# Fitting a minibinder to the Rex repressor

The site on Rex, a bacterial redox-sensing transcriptional repressor, poses a problem of mixed chemistry. Its helices present leucines and a phenylalanine among acidic and basic side chains, so a binder must cover greasy surface while accommodating nearby charges.

Target sequence: MKFSKIPAATITRLSLYSRVLEELLSSHINIIASDKLAQKCGVNPAQVRKDLAYFGEFGVRGVGYFVKELLFEIKKILGLNRSWRMALIGIGNLGLALIAHENFPKQGYEFVAVFDIDPKKVGRRLPSGQIIHGIDELDEVIKEKKIEIGVIATPASQAQATARRLIDAGVKAILNFAPIQIQIPEGFIVENVDFTVKLDNLAYHLTMEAV

Starting binder, 66 residues: QSDMEMYKSEPGREMLAPELFFIAAYAKDNPHLIDKVRRVIDGFIEVHKGNDEHRRALEEIKAILN

Predicted starting complex, target first:
Amino acid sequence: MKFSKIPAATITRLSLYSRVLEELLSSHINIIASDKLAQKCGVNPAQVRKDLAYFGEFGVRGVGYFVKELLFEIKKILGLNRSWRMALIGIGNLGLALIAHENFPKQGYEFVAVFDIDPKKVGRRLPSGQIIHGIDELDEVIKEKKIEIGVIATPASQAQATARRLIDAGVKAILNFAPIQIQIPEGFIVENVDFTVKLDNLAYHLTMEAV
Amino acid sequence: QSDMEMYKSEPGREMLAPELFFIAAYAKDNPHLIDKVRRVIDGFIEVHKGNDEHRRALEEIKAILN
Repeated sequence: MKFSKIPAATITRLSLYSRVLEELLSSHINIIASDKLAQKCGVNPAQVRKDLAYFGEFGVRGVGYFVKELLFEIKKILGLNRSWRMALIGIGNLGLALIAHENFPKQGYEFVAVFDIDPKKVGRRLPSGQIIHGIDELDEVIKEKKIEIGVIATPASQAQATARRLIDAGVKAILNFAPIQIQIPEGFIVENVDFTVKLDNLAYHLTMEAV
Repeated sequence: QSDMEMYKSEPGREMLAPELFFIAAYAKDNPHLIDKVRRVIDGFIEVHKGNDEHRRALEEIKAILN
């Protein structure tokens, strides 16, 4: 798998394909023609083939895709054939929404610890059953719970320092929702999700629809 | 084709609602964004006016901002 060379849109579409394939499997459909799969996903067949070609050869010419086998391969590509242990840092409205989202555990992402710097929040129990840890416990909890992914939902002013603490505690990958670019050493993975940029992108697409 | 065509499909619309939910939650932490988020949600309600289920989901997300 070539992470750094794969378009972000391809990864998004693979997620879409996996959900459609899961629906097909639950409906006892075991084989689907490539054009039919593309139709259900709202893309053209060439796009499905192009996306999958990054990862190998799939399907049988003249037959199509075996639903269970393709779904398994896509889950393997997306890392959803295992559980990923995550910590969440920053329990504001976004943090609460991320914890409550049912699709994370369904997709193999589990928040196993939550943290905040605000002493008024520390020790409170979330609806998820999680107890909010103080940031001073970060190193110990990361190691004890074998956390692999750090999720930053702090204000921008705290994000860089939070990232450094996560790296020092042994985390290899960071998902950052703060509206800044996190600077980390080579050998670590950062995915920056800036909702202001996403909002602008959605607004742009609405403009194209009106035209 | 383009990423926009994916948003028009039924599975793509289902992915859009969670994204807008997170954006709305983020806007509650960043109030200067609330008006823009409302306008974007209203735009997608209009785009999907023929689908009552999707429209109601977007209205529920919009209500988070109140």

All structures and binding changes here are computed, not measured. Each trial mutates the baseline, the best binder so far.

## Trial 1

Problem: Should Pro11 to Ala with Tyr26 to Phe enter the affinity-maturation round? In the binder's second helix, Pro11 touches target Leu16 and Val20, and Tyr26 touches target Phe195.

Solution: Yes; the pair is predicted to boost binding and becomes the baseline. Ala11 keeps only target Leu16, while Phe26 reaches target Pro179, Phe195 and Thr196. Shedding the hydroxyl may suit this largely nonpolar patch, though neither mutation is tested alone.

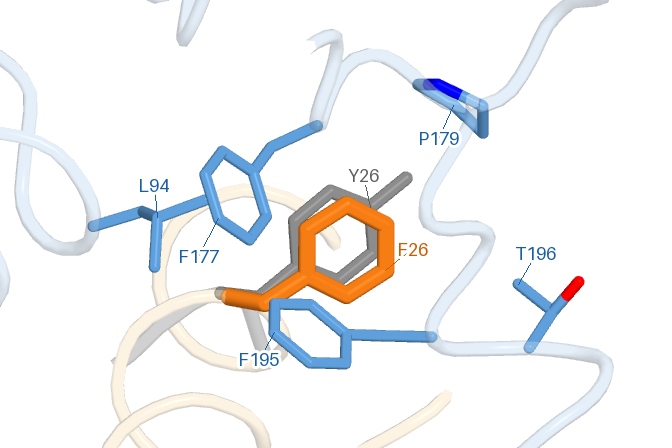
Tyr26 to Phe near target Pro179, Phe195 and Thr196, with the old side chain gray, the new one orange and target residues blue. In every panel, a dashed line is a polar contact in that particular model; only those that persist from model to model count as bonds in the text.

## Trial 2

Problem: How do Ala11 to Tyr and Val40 to Ala change affinity? Ala11 touches target Leu16; Val40, in the third helix, rests against target Leu199, Leu202, Ala203 and Leu206.

Solution: They probably lower predicted affinity. Tyr11 adds contact with target Arg19 and Val20, but Ala40 only grazes the leucine patch. Lost hydrophobic packing plausibly outweighs the gain.

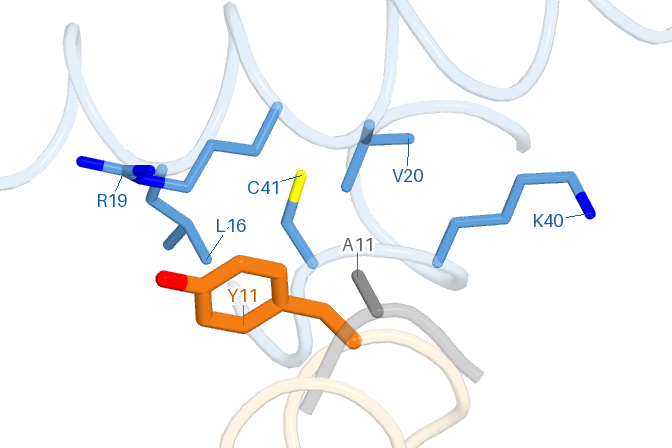
Ala11 to Tyr near target Leu16, Arg19 and Val20.

## Trial 3

Problem: Would ordering Ala11 to Gly with Lys36 to Glu give a better binder? Ala11 meets target Leu16; third-helix Lys36 touches target Leu199 and forms a salt bridge with target Asp200.

Solution: No, a predicted equivalent, so the baseline stays. Gly11 trades its packing for a backbone hydrogen bond with target Lys40. Glu36 keeps target Leu199 but brings like charge near Asp200, suggesting that the bridge is dispensable or its loss is offset.

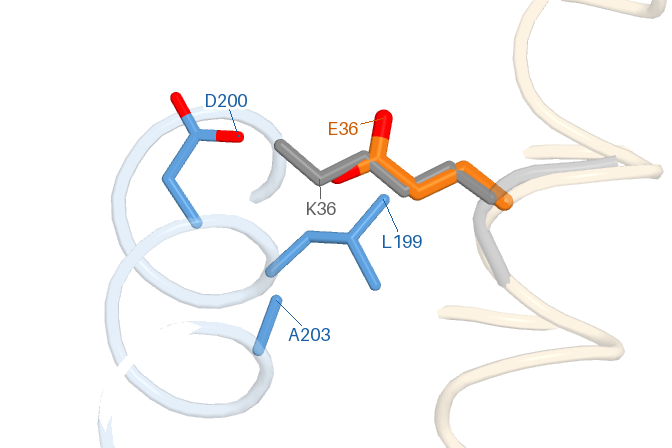
Lys36 to Glu near target Leu199 and Asp200.

## Trial 4

Problem: Can Glu19 to Arg with Phe22 to Leu be regarded as beneficial? In the second helix, Glu19 pairs with target Lys198, and Phe22 nestles among target Leu94, Ala97, Leu98, His101 and Phe195.

Solution: No, the pair is predicted to be strongly detrimental. Arg19 on the binder finds no stable partner, and its charge may be unwelcome near target Lys198. Leu22 keeps the same neighbors but may fill the pocket less well than a ring.

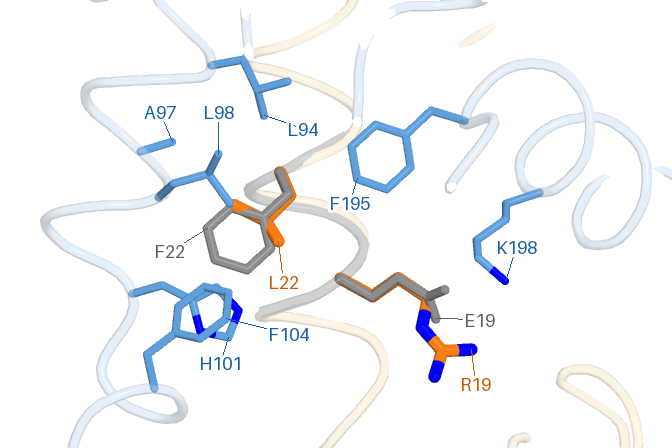
Phe22 to Leu and Glu19 to Arg near target Leu94, Leu98, Phe195 and Lys198.

## Trial 5

Problem: After Met4 to Leu and Ser9 to Glu, how well does the binder bind? First-helix Met4 touches target His205, Leu206 and Glu209; Ser9, in a loop, brushes target residues Gln39 to Gly42.

Solution: Far less well, by prediction. Neither replacement holds a lasting contact, and binder Asp3 loses target His205. The binder's amino-terminal end seems to lose its grip.

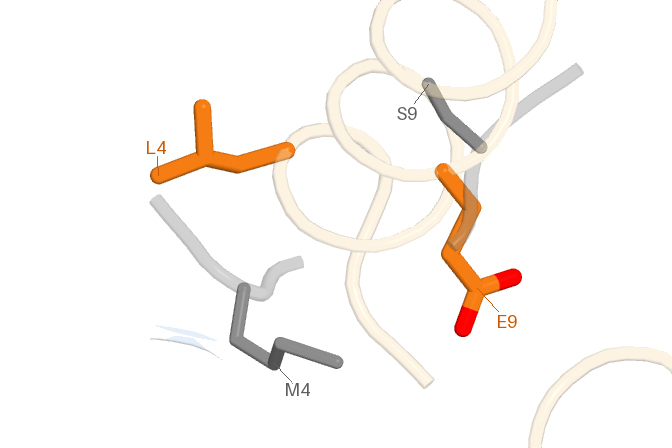
Met4 to Leu and Ser9 to Glu, with the old binder laid onto the new pose and no target residue close enough to draw.

## Trial 6

Problem: Would Phe26 to Met with Lys36 to Tyr count as affinity-maturing? Phe26 touches target Pro179, Phe195 and Thr196; Lys36 meets target Leu199 and Asp200.

Solution: No, predicted affinity erodes sharply. Met26 exchanges target Thr196 for Leu94, while Tyr36 touches target Leu199 and Ala203 and hydrogen-bonds to Asp200. These contacts do not explain the drop, though a flexible methionine may substitute poorly for a ring.

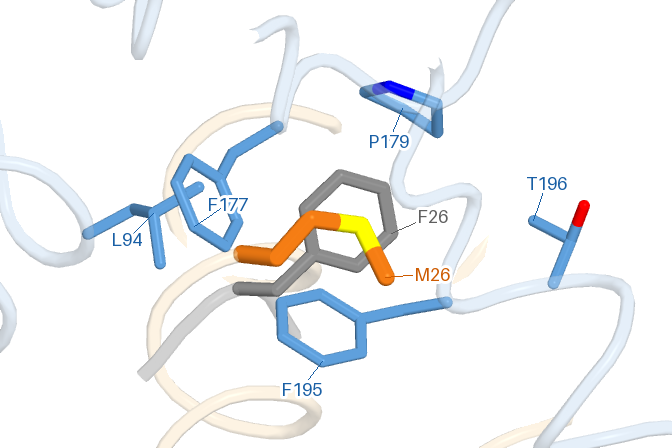
Phe26 to Met near target Leu94, Pro179, Phe195 and Thr196.

## Trial 7

Problem: Should Glu14 to Phe with Lys36 to Val enter the maturation round? Second-helix Glu14 lies near the like-charged target Glu23; Lys36 meets target Leu199 and Asp200.

Solution: No; they are predicted to undermine binding severely. Phe14 scarcely reaches target Glu23, and Val36 keeps only target Leu199. The missing bridge is an unconvincing explanation, since Glu36 lacks it too. An exposed ring or valine's weak helix preference may contribute.

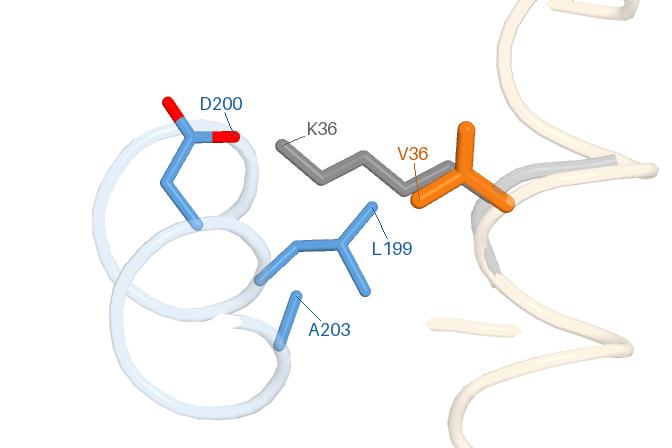
Lys36 to Val near target Leu199 and Asp200.

## Trial 8

Problem: How do Glu19 to Pro and Phe44 to Tyr change affinity? Glu19 pairs with target Lys198; third-helix Phe44 lies against target Leu202 and Leu206.

Solution: They probably lower predicted affinity. Tyr44 keeps both leucines and hydrogen-bonds to the backbone of target Leu202. Pro19 makes no persistent contact and, lacking a backbone amide hydrogen, may disturb its helix.

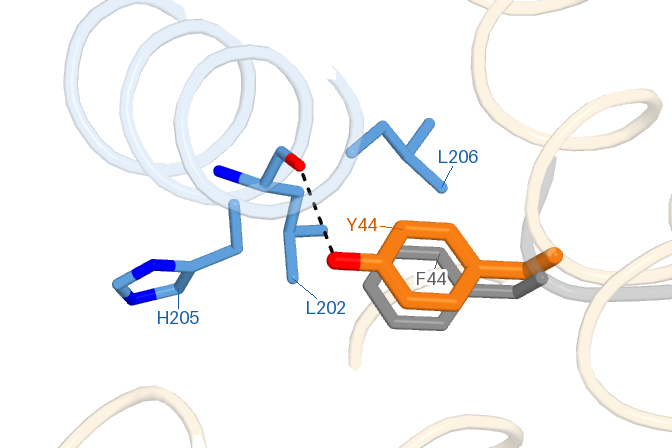
Phe44 to Tyr near target Leu202, His205 and Leu206.

## Trial 9

Problem: Would ordering Asp29 to Leu with Lys36 to His give a better binder? Second-helix Asp29 hydrogen-bonds to target Asn93 and the backbone of Asn93 and Leu94; Lys36 meets target Leu199 and Asp200.

Solution: No, a much worse one is predicted. The variant cannot be placed reliably on the target, so its contacts are unknown. Leucine's side chain cannot hydrogen-bond, which may remove an anchor, but His36 could also contribute.

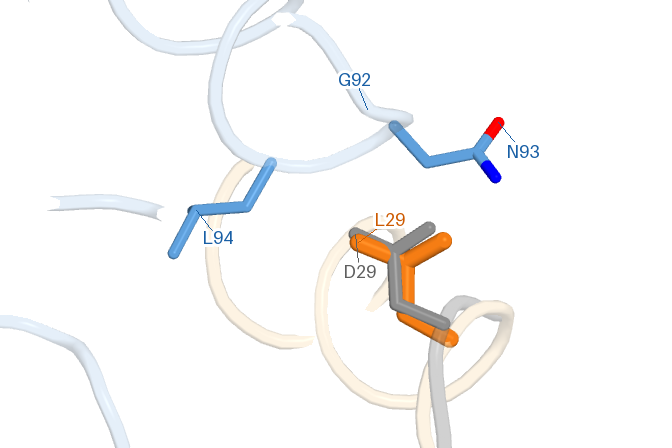
Asp29 to Leu near target Gly92, Asn93 and Leu94, with the variant laid onto the earlier design's pose.

## Trial 10

Problem: Can Met6 to Leu with Ser9 to Asn be regarded as beneficial? First-helix Met6 touches target Leu16; Ser9 skims the target around Cys41.

Solution: No, they are detrimental in the prediction. Neither new side chain settles against the target. Leucine may lack methionine's reach, or the loop may prefer a small residue.

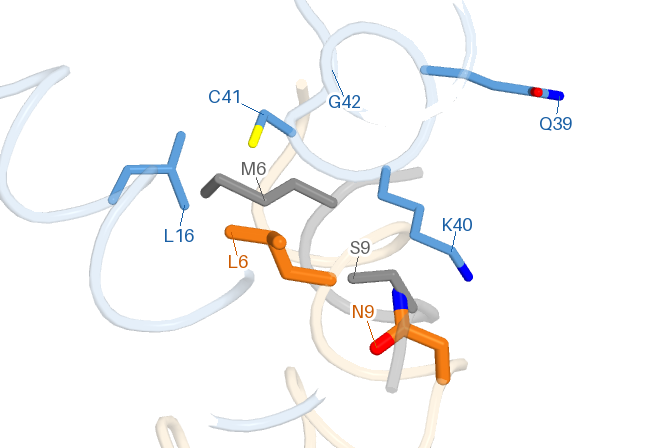
Ser9 to Asn and Met6 to Leu near target Leu16, Lys40 and Cys41.

## Trial 11

Problem: After Asp3 to Met and Pro18 to Glu, how well does the binder bind? First-helix Asp3 hydrogen-bonds to target His205; second-helix Pro18 touches target His101.

Solution: Better, by prediction, and this becomes the baseline. Met3 rests on target His205 without the hydrogen bond. Glu18 forms a salt bridge with target Arg19 and hydrogen-bonds to target His101 and Asn103. A carboxylate plausibly suits this polar cluster, although Met3 may share the credit.

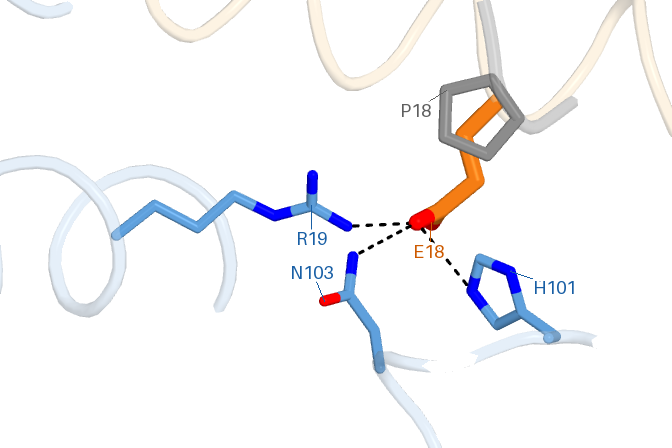
Pro18 to Glu near target Arg19, His101 and Asn103.

## Trial 12

Problem: Would Glu19 to Leu with Asn66 to Asp count as affinity-maturing? Glu19 pairs with target Lys198; terminal Asn66 has no regular partner.

Solution: No, predicted affinity stays flat, and the baseline stands. Leu19 touches target Phe195, while Asp66 remains unengaged. Hydrophobic contact may compensate for the lost bridge.

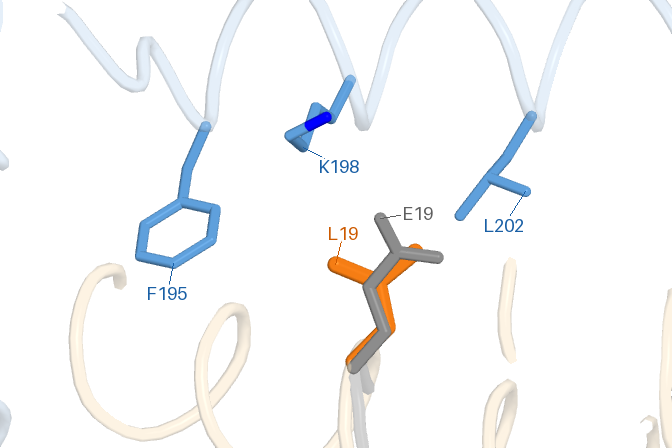
Glu19 to Leu near target Phe195, Lys198 and Leu202.

## Trial 13

Problem: Should Glu19 to Leu with Gly50 to Asp enter the maturation round? Glu19 pairs with target Lys198; Gly50 occupies a loop with no consistent target contact.

Solution: Optional; predicted binding seems unaffected, and neither is carried forward. Leu19 meets target Phe195 and Leu202, and Asp50 finds no partner. This repeat suggests that losing the bridge alone does not explain the earlier arginine and proline results.

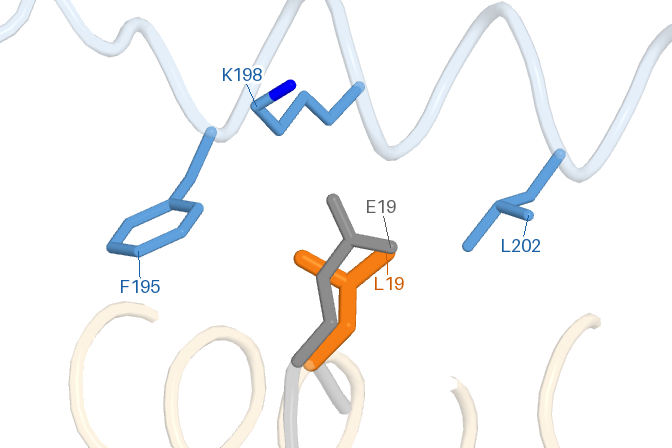
Glu19 to Leu beside target Phe195, Lys198 and Leu202.

## Trial 14

Problem: How do Glu14 to Pro and Lys36 to Arg change affinity? Glu14 now grazes target Arg19; Lys36 meets target Leu199 and Asp200.

Solution: They probably leave predicted affinity unchanged, so the baseline stays. Pro14 remains peripheral, and Arg36 preserves both the packing and the salt bridge, as befits another long, positive side chain.

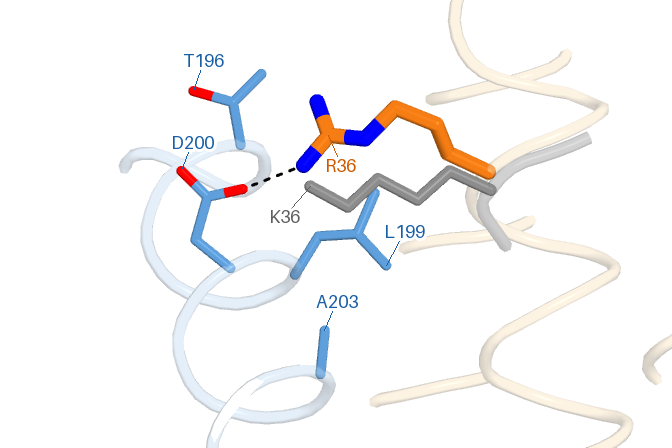
Lys36 to Arg near target Leu199 and Asp200.

## Trial 15

Problem: Would ordering Ser9 to Arg with Ile23 to Thr give a better binder? Ser9 now hydrogen-bonds to the backbone of target Cys41; second-helix Ile23 touches target Phe195.

Solution: No, a far worse one is expected. Arg9 loses that bond and touches target Gly42. Thr23 meets target Phe195 and Leu199, bringing a hydroxyl to greasy surface. Either change could be costly.

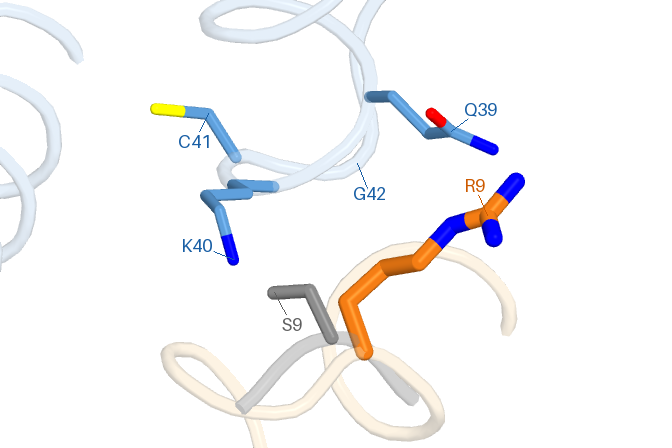
Ser9 to Arg near target Lys40, Cys41 and Gly42.

## What the target wants

The best design comes from trial 11 and has a confidently predicted interface. It carries Asp3 to Met, Pro11 to Ala, Pro18 to Glu and Tyr26 to Phe.

Final sequence: QSMMEMYKSEAGREMLAEELFFIAAFAKDNPHLIDKVRRVIDGFIEVHKGNDEHRRALEEIKAILN

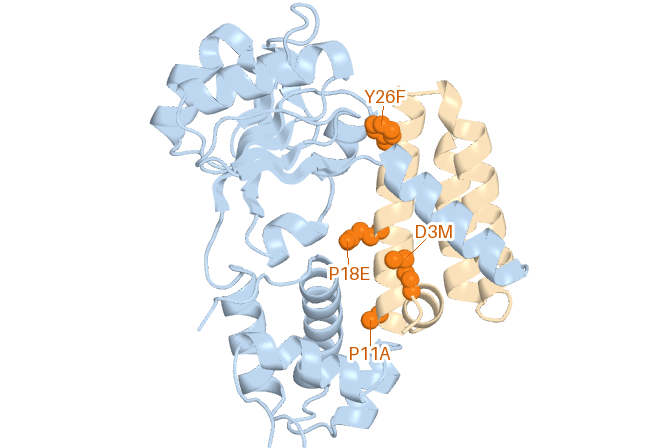
The final complex, with the target pale blue, the binder pale orange and side chains that differ from the start as orange spheres.

Because mutations come in pairs, individual preferences are inferences. The predictions favor a hydrophobic center: binder Phe22, Ile23 and Phe26 around target Phe195, and binder Val40 and Phe44 on the patch around target Leu202 and Leu206. Binder methionines at 3, 4 and 6 extend this packing.

At the edges, they favor binder Glu18 facing target Arg19, His101 and Asn103, binder Asp29 against the backbone of target Asn93 and Leu94, and a small serine at binder position 9. Binder position 19 accepts glutamate or leucine. Position 36 accepts the long, charged lysine, arginine or glutamate, whereas tyrosine, valine and histidine appear only in much poorer designs.

The predictions discourage shrinking the central hydrophobic side chains or making them polar, replacing Asp29 with leucine, swapping Met4 or Met6 for leucine, enlarging Ser9, and placing arginine or proline at binder position 19.